# Mutations in a minibinder against a Streptomyces regulator domain

The target is the HTH-type transcriptional regulator MT1864/Rv1816-like C-terminal domain-containing protein from Streptomyces.

Target sequence: MPGYQAPDDITTIATDIMATLLDACAAVPAGGAETALDAHLAHHRGWGGSRPVPALRRALTFWTRLHGVLSLELSGQFTGMDFDPAQLFAAELDNLLASR

Starting binder sequence: KRRRRRDDDDDDRGRFNAAAWRRLRRNRDDDRDDLRRLVRKLSRVIRRLMGGDDDDEEDAEEAKEELYEIMREIHIQMRKVWQRAAQ

A model of the two together, with the target as the first chain:
């Protein structure tokens, strides 16, 4: 990624957040059938250490759905749609917690 | 800027700006400490939500609201650190 670099502080914080999510997801039994993402992550798992592939998928899904809602909200992308982004966040979180 | 001027002091001005560099570095250290505090709070709330006692619905709802606020604040603070590093 020439020309694009995150500062070391940001990288460390992001790593700590992901490690927290990975640990929490690894502590919960994996449910459901394997997905195409699971098969892909089985070959791209170095960032997750020794944690099982379902934990990698759940950690990514947890982060991307929740951070995605917040990123869109704080960028103003929901402006004019006349709904409360906190309600969307809560709905995504409920889905994530139910599917663990 | 423009006082420019006289060029025999340009090297000294680079060194004389060390105080400005230290202020910028202290601001990044403060922002980083705030983020680490928020990540510790995040860790506690996630553990409550994913592995904790779920029998009390009011406590679960409070934890979900707390997660929203913590993640929102982390997002805001990460932008601050990123913008400051881009200077």
């Amino acid at each position: 990624m020439p020309g694009y670099q995150a500062p070391d502080d940001i990288t460390t914080i992001a790593t700590d957040i992901m490690a927290t999510l990975l640990d929490a997801c690894a502590a919960v039994p994996a449910g459901g059938a394997e997905t195409a993402l699971d098969a892909h992550l089985a070959h791209h798992r170095g960032w997750g250490g020794s944690r099982p592939v379902p934990a990698l998928r759940r950690a990514l899904t947890f982060w991307t759905r929740l951070h995605g809602v917040l990123s869109l909200e704080l960028s103003g992308q929901f402006t004019g749609m006349d709904f409360d982004p906190a309600q969307l966040f809560a709905a995504e979180l409920d889905n994530l917690l139910a599917s663990r | 800027k423009r006082r420019r001027r006289r060029d025999d002091d340009d090297d000294d001005r680079g060194r004389f700006n060390a105080a400005a560099w230290r202020r910028l570095r202290r601001n990044r250290d403060d922002d980083r400490d705030d983020l680490r505090r928020l990540v510790r709070k995040l860790s506690r709330v996630i553990r409550r939500l994913m592995g904790g006692d779920d029998d009390d619905e009011e406590d679960a709802e409070e934890a979900k609201e707390e997660l929203y606020e913590i993640m929102r604040e982390i997002h805001i603070q990460m932008r601050k650190v990123w913008q400051r590093a881009a200077q």

All structures and binding outcomes here are predictions, with no affinity measurements behind them.

## L35W and K64R

Binder L35, in helix 2, rests against target I13, while K64, in helix 3, touches target L93 and forms a salt bridge with D94. With L35W and K64R, computed binding is essentially unchanged, so the starting design remains the baseline. W35 additionally reaches target I17, but binder V39 loses that contact, suggesting an exchange with little net gain. R64 keeps the lysine's charge and partners.

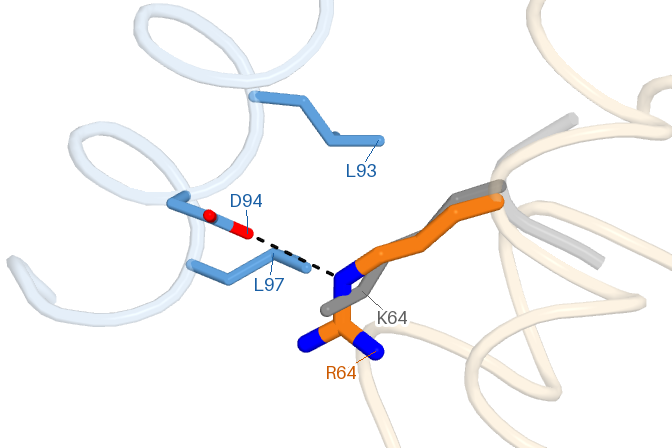
Binder K64R beside target L93, D94 and L97, with the old side chain gray, the new one orange and target residues blue. Only one of the repeated predictions is pictured each time, with dashes for its possible hydrogen bonds; the discussion ignores those that don't recur across predictions.

## R36Y and V39T

In helix 2, binder R36 contacts target I13, and V39 lies against I13, D16 and I17. The predicted effect of R36Y with V39T is negative, and no reliable binding mode emerges. Threonine may bring an unwelcome hydroxyl to the isoleucine patch, although losing the arginine could also matter.

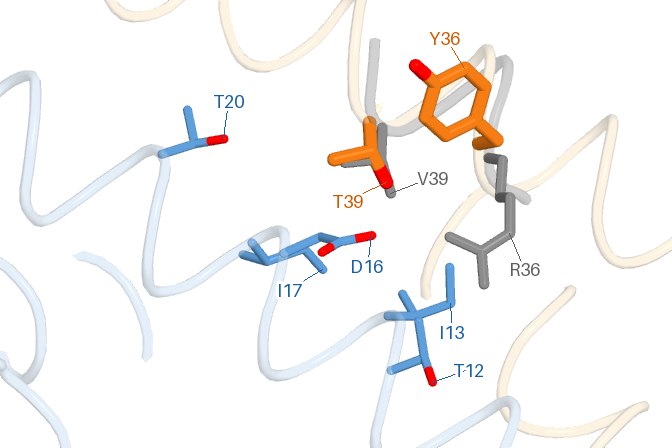
Binder R36Y and V39T with target T12, I13, D16, I17 and T20.

## L42F and V81L

This candidate enlarges two hydrophobic binder residues: L42, which touches target I17, and V81, which touches target I10. Computed binding goes up, and both mutations enter the baseline. F42 spans target I17, T20 and L21, while L81 stays on I10. Binder S43 also gains a hydrogen bond to target T20. The ring's broader coverage is a plausible explanation, though its contribution is not isolated.

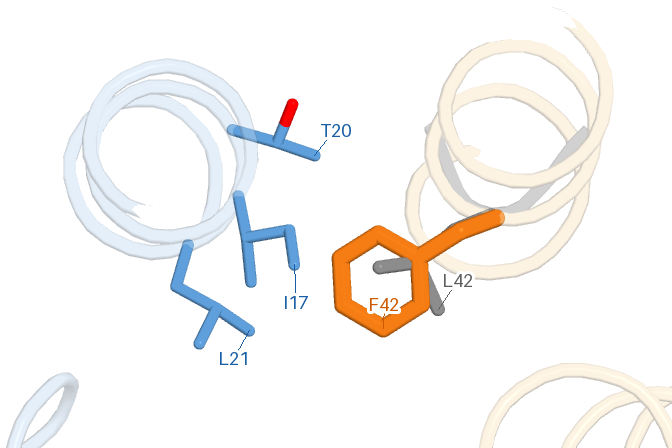
Binder L42F with target I17, T20 and L21.

## W21F and R32L

Both mutations lie in helix 2, where binder W21 has no persistent target contact and R32 forms a salt bridge with target D9. The pair is computed to be neutral and is not retained. F21 stays off the interface, and L32 touches D9 without pairing with its charge. This salt bridge therefore appears dispensable.

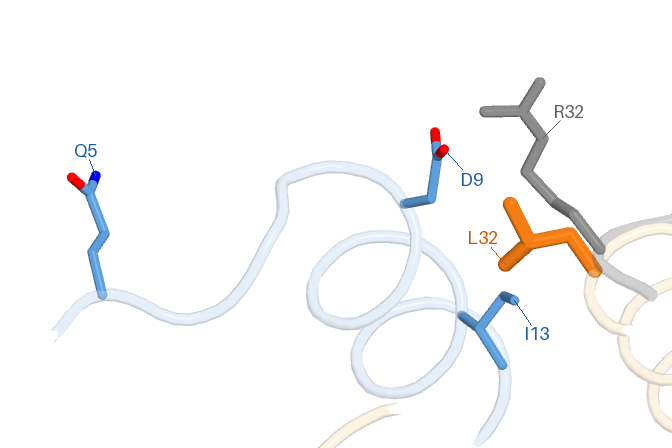
Binder R32L with target Q5, D9 and I13.

## I46E and R72L

Binder I46 sits against target T20, L21 and F62. On helix 3, R72 lies along target L70 and L74 and pairs with E73. Together, I46E and R72L are computed to be strongly unfavorable, and the complex cannot be placed with confidence. Burying a carboxylate in a largely hydrophobic patch is probably costly, and leucine cannot replace the salt bridge.

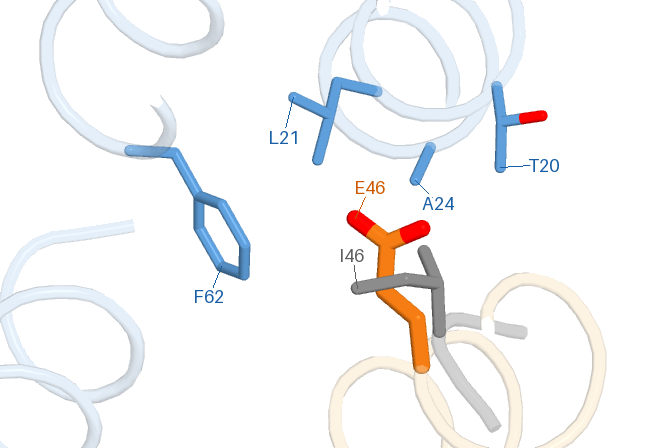
Binder I46E with target T20, L21, A24 and F62.

## M50I and A60R

Binder M50, late in helix 2, touches target A24 and C25 and makes a backbone hydrogen bond to R100. A60, in helix 3, has no stable contact. The predicted effect of M50I with A60R is positive, and this candidate becomes the baseline. I50 loses the hydrogen bond but adds target F62 to its packing partners, while R60 grazes target D94 and L97. A snugger hydrophobic fit or extra positive charge near D94 could be responsible.

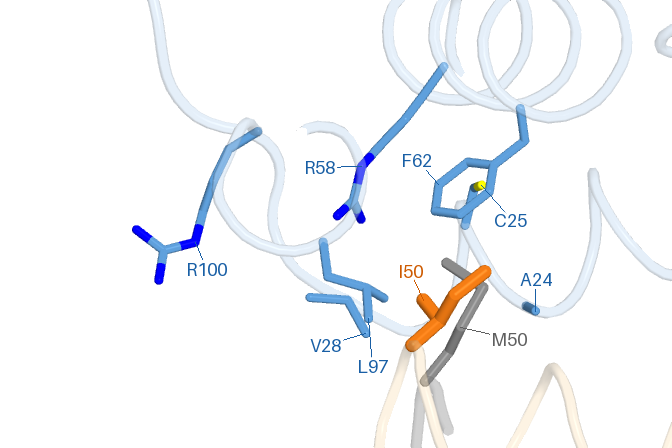
Binder M50I with target A24, C25, V28, R58, F62, L97 and R100.

## R47G and Y68M

Binder R47 only brushes target T20, D23 and A24. Y68, in helix 3, nestles against target L70, A86 and F89 and hydrogen-bonds to E73. Computed binding goes down with R47G and Y68M. M68 keeps the hydrophobic partners but loses the hydrogen bond, and G47 makes no lasting contact. The missing polar link may explain the decline, as may glycine's tendency to loosen a helix.

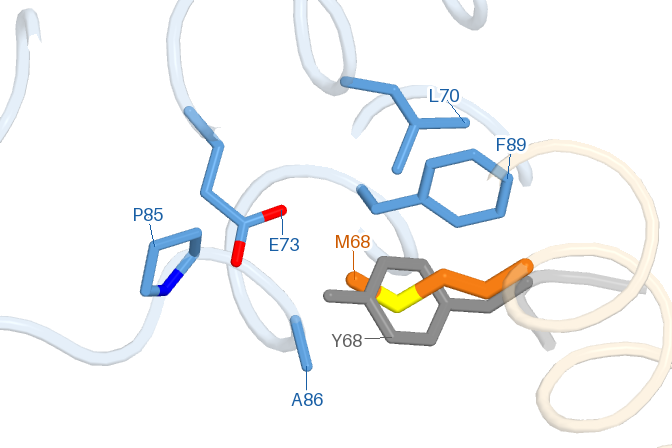
Binder Y68M with target L70, E73, P85, A86 and F89.

## F42L and M71V

Binder F42 covers target I17, T20 and L21, and M71 reaches from helix 3 to target L66, L70 and F89. Shrinking both, through F42L and M71V, has a large negative predicted effect. L42 retains only T20. V71 touches target W63, H67, L70 and F89 but no longer reaches L66. The smaller side chains probably leave the hydrophobic center underfilled.

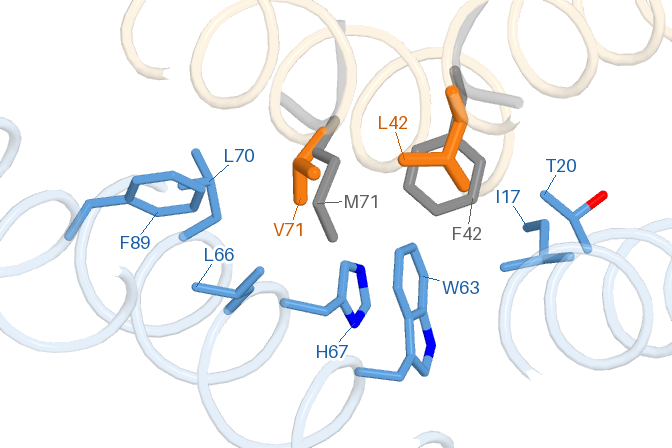
Binder F42L and M71V with target I17, T20, W63, L66, H67, L70 and F89.

## H75I and M78Q

In helix 3, binder H75 hydrogen-bonds to target H67 and touches S71 and L74, while M78 lies on target I10, I13 and A14. H75I with M78Q leaves computed binding about level, and the baseline stands. I75 fits against target H67, L70 and L74, whereas Q78 merely skims I13, I17 and H67. Better packing at one position may offset poorer packing at the other.

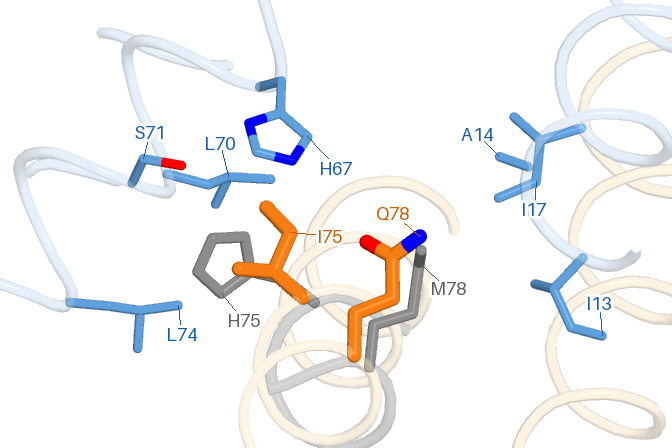
Binder H75I and M78Q with target I13, A14, I17, H67, L70, S71 and L74.

## R47D and R72W

This candidate replaces two binder arginines: R47, loosely adjacent to target T20, D23 and A24, and R72, which contacts target L70 and L74 and pairs with E73. Computed binding goes down sharply. D47 has no steady partner, and W72 touches L70, E73 and L74 without a salt bridge. Removing positive charge near target D23 and E73, while adding an acid, likely suits this surface poorly.

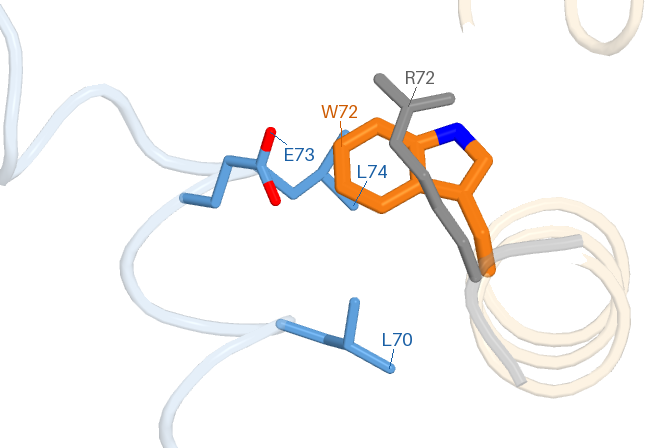
Binder R72W with target L70, E73 and L74.

## R28L and L67F

Binder R28, in helix 2, has no regular target partner, whereas L67, in helix 3, sits on target F89 and L93. R28L with L67F is computed to be highly unfavorable. F67 keeps both partners, and binder L28 and W21 pick up target Y4, though M78 loses target I13. These contacts do not readily explain so large a drop; the ring may fit poorly at position 67.

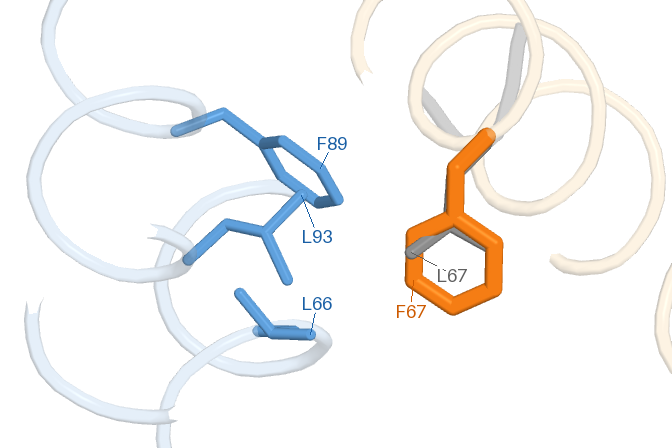
Binder L67F with target L66, F89 and L93.

## R28Y and Y68R

Here binder R28, which lacks a steady contact, becomes tyrosine, and Y68, which contacts target L70, A86, F89 and E73, becomes arginine. The predicted effect is neutral, and neither mutation is kept. R68 gives up L70 but retains A86 and F89 and forms a salt bridge with E73. Y28 touches target A6 and hydrogen-bonds to D9. Arginine seems able to cover much of the role of Y68, although Y28 could be masking a cost.

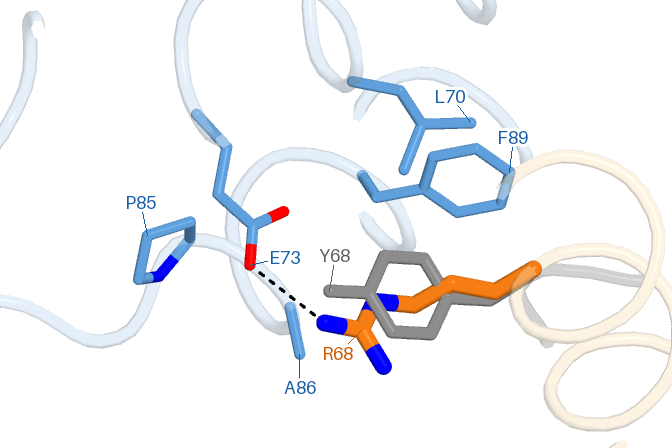
Binder Y68R with target L70, E73, P85, A86 and F89.

## F42M and Y68E

F42M removes the binder ring on target I17, T20 and L21, and Y68E replaces the hydrogen-bond donor to target E73. Computed binding goes down by a wide margin. M42 holds only L21. E68 still touches target A86 and F89 but sets its negative charge close to E73. Repulsion and reduced hydrophobic coverage probably both contribute.

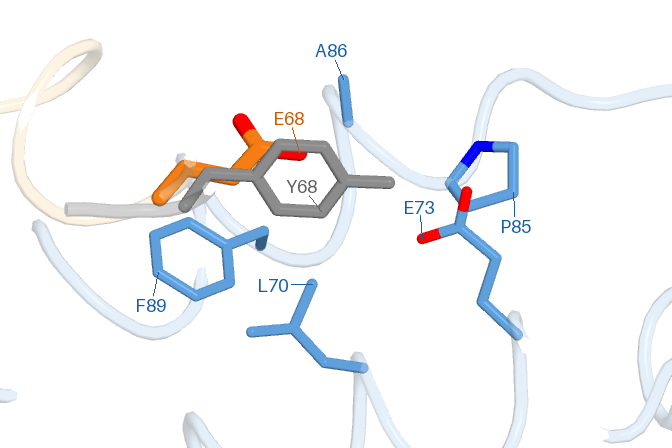
Binder Y68E with target L70, E73, P85, A86 and F89.

## K64R and L67K

Binder K64 touches target L93 and pairs with D94, one helical turn from L67 on target F89 and L93. The predicted effect of K64R with L67K is strongly negative, with no dependable model of the complex. Since K64R was tolerated alongside L35W, the likelier cause is the charge that K67 brings to a hydrophobic site.

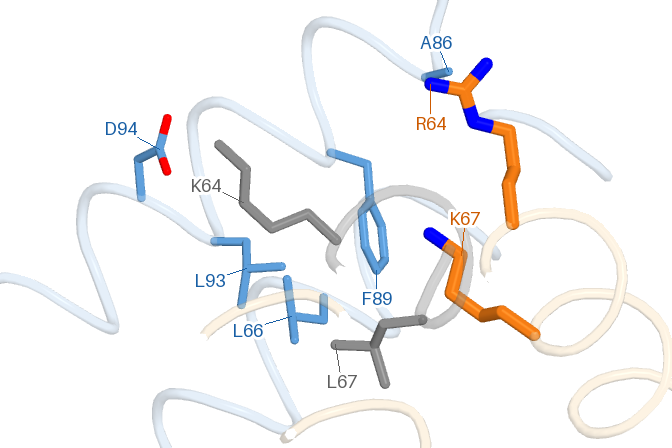
Binder K64R and L67K, overlaid on the baseline pose, with target L66, A86, F89, L93 and D94.

## I50V and Y68F

These mutations trim a carbon from binder I50, which contacts target A24, C25 and F62, and the hydroxyl from Y68, which bonds to target E73. The combination is computed to be unfavorable. V50 loses C25, while F68 keeps target L70, A86 and F89 but cannot make the hydrogen bond. Either loss could matter, and the result fits the pattern that position 68 benefits from a polar interaction with E73.

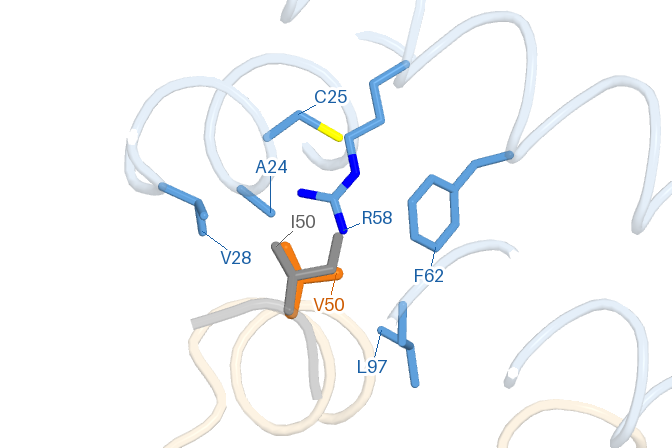
Binder I50V with target A24, C25, V28, R58, F62 and L97.

## R47N and L67D

Binder R47 lies lightly against target T20, D23 and A24, and L67 is seated on target F89 and L93. With R47N and L67D, computed binding goes down steeply and the binder's placement becomes uncertain. A short, charged aspartate is a poor match for those hydrophobic partners. Position 67 appears sensitive to both shape and polarity, though every replacement there comes with a second mutation.

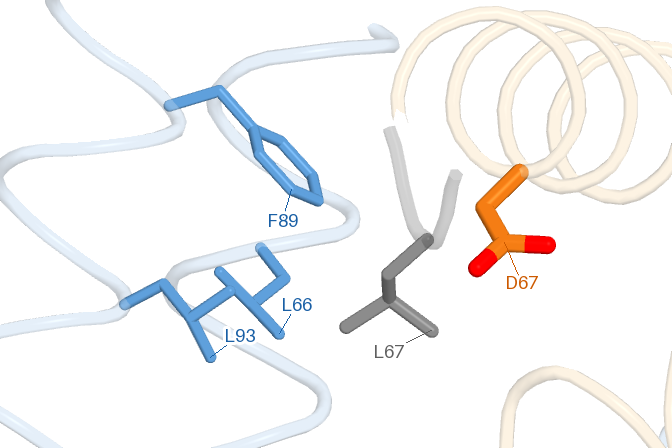
Binder L67D, overlaid on the baseline pose, with target L66, F89 and L93.

## G51V and H75I

Binder G51, at the end of helix 2, makes only glancing contact with target V28. H75 bonds to target H67 and touches S71 and L74. G51V with H75I is computed to be favorable, and both join the baseline. V51 rests on target A24, I75 lies against H67, L70 and L74, and binder M71 regains target W63. Added hydrophobic contact plausibly outweighs the lost hydrogen bond. The contrast with the earlier H75I candidate could reflect adding V51, keeping M78, or both.

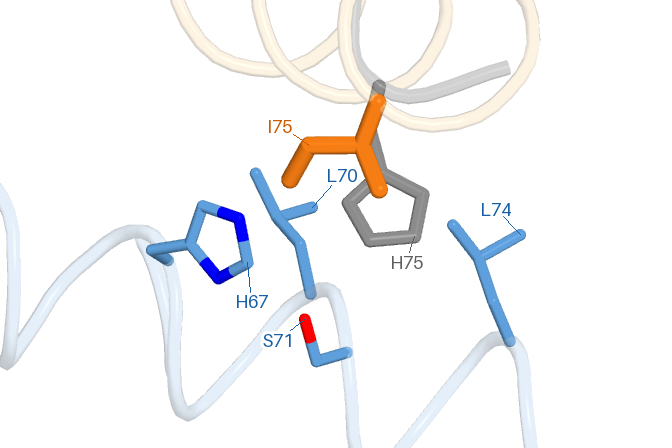
Binder H75I with target H67, L70, S71 and L74.

## K64M and A86R

Binder K64 touches target L93 and forms a salt bridge with D94, while A86, near the C terminus, has no consistent contact. K64M with A86R has a negligible predicted effect, leaving the baseline in place. M64 lies against target A90, L93 and D94, and R86 just reaches target Y4. Binder R60 takes over the salt bridge to D94, which may compensate for the lysine.

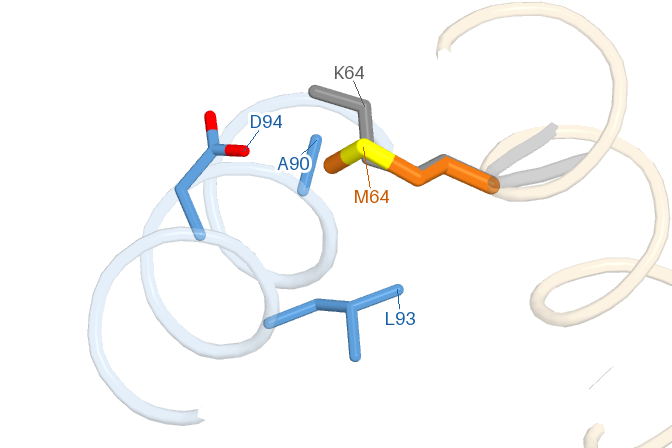
Binder K64M with target A90, L93 and D94.

## The final design and the target's preferences

The best design carries L42F, M50I, G51V, A60R, H75I and V81L. Its computed binding is far better than that of the starting design, and its interface is predicted with confidence.

Final binder sequence: KRRRRRDDDDDDRGRFNAAAWRRLRRNRDDDRDDLRRLVRKFSRVIRRLIVGDDDDEEDREEAKEELYEIMREIIIQMRKLWQRAAQ

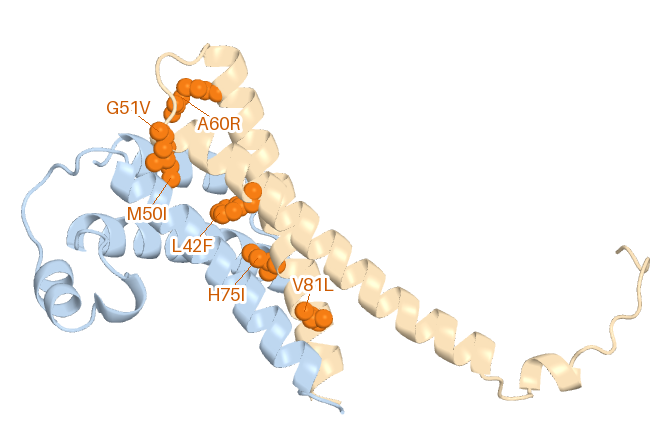
The final complex, with the target pale blue, the binder pale orange and side chains that differ from the start as orange spheres.

The predictions favor a broad hydrophobic face across binder helices 2 and 3, although paired mutations leave individual preferences inferred. On helix 2, they favor V39 against target I13 and I17, an aromatic ring at 42 across I17, T20 and L21, and branched aliphatic residues at 46, 50 and 51 over L21, A24, C25 and F62. On helix 3, they favor leucine at 67 on target F89 and L93, a long methionine at 71 among W63, L66, L70 and F89, and hydrophobic residues at 75 near L74 and at 78 and 81 near I13 and I10.

Target E73 appears to need polar partners: tyrosine or perhaps arginine at binder position 68, and arginine at 72. The salt bridge to target D9 seems optional, and D94 can pair with either K64 or R60. The predictions weigh against charges at binder positions 46 and 67, a ring at 67, smaller side chains at 42, 50 and 71, and acids near target D23 or E73.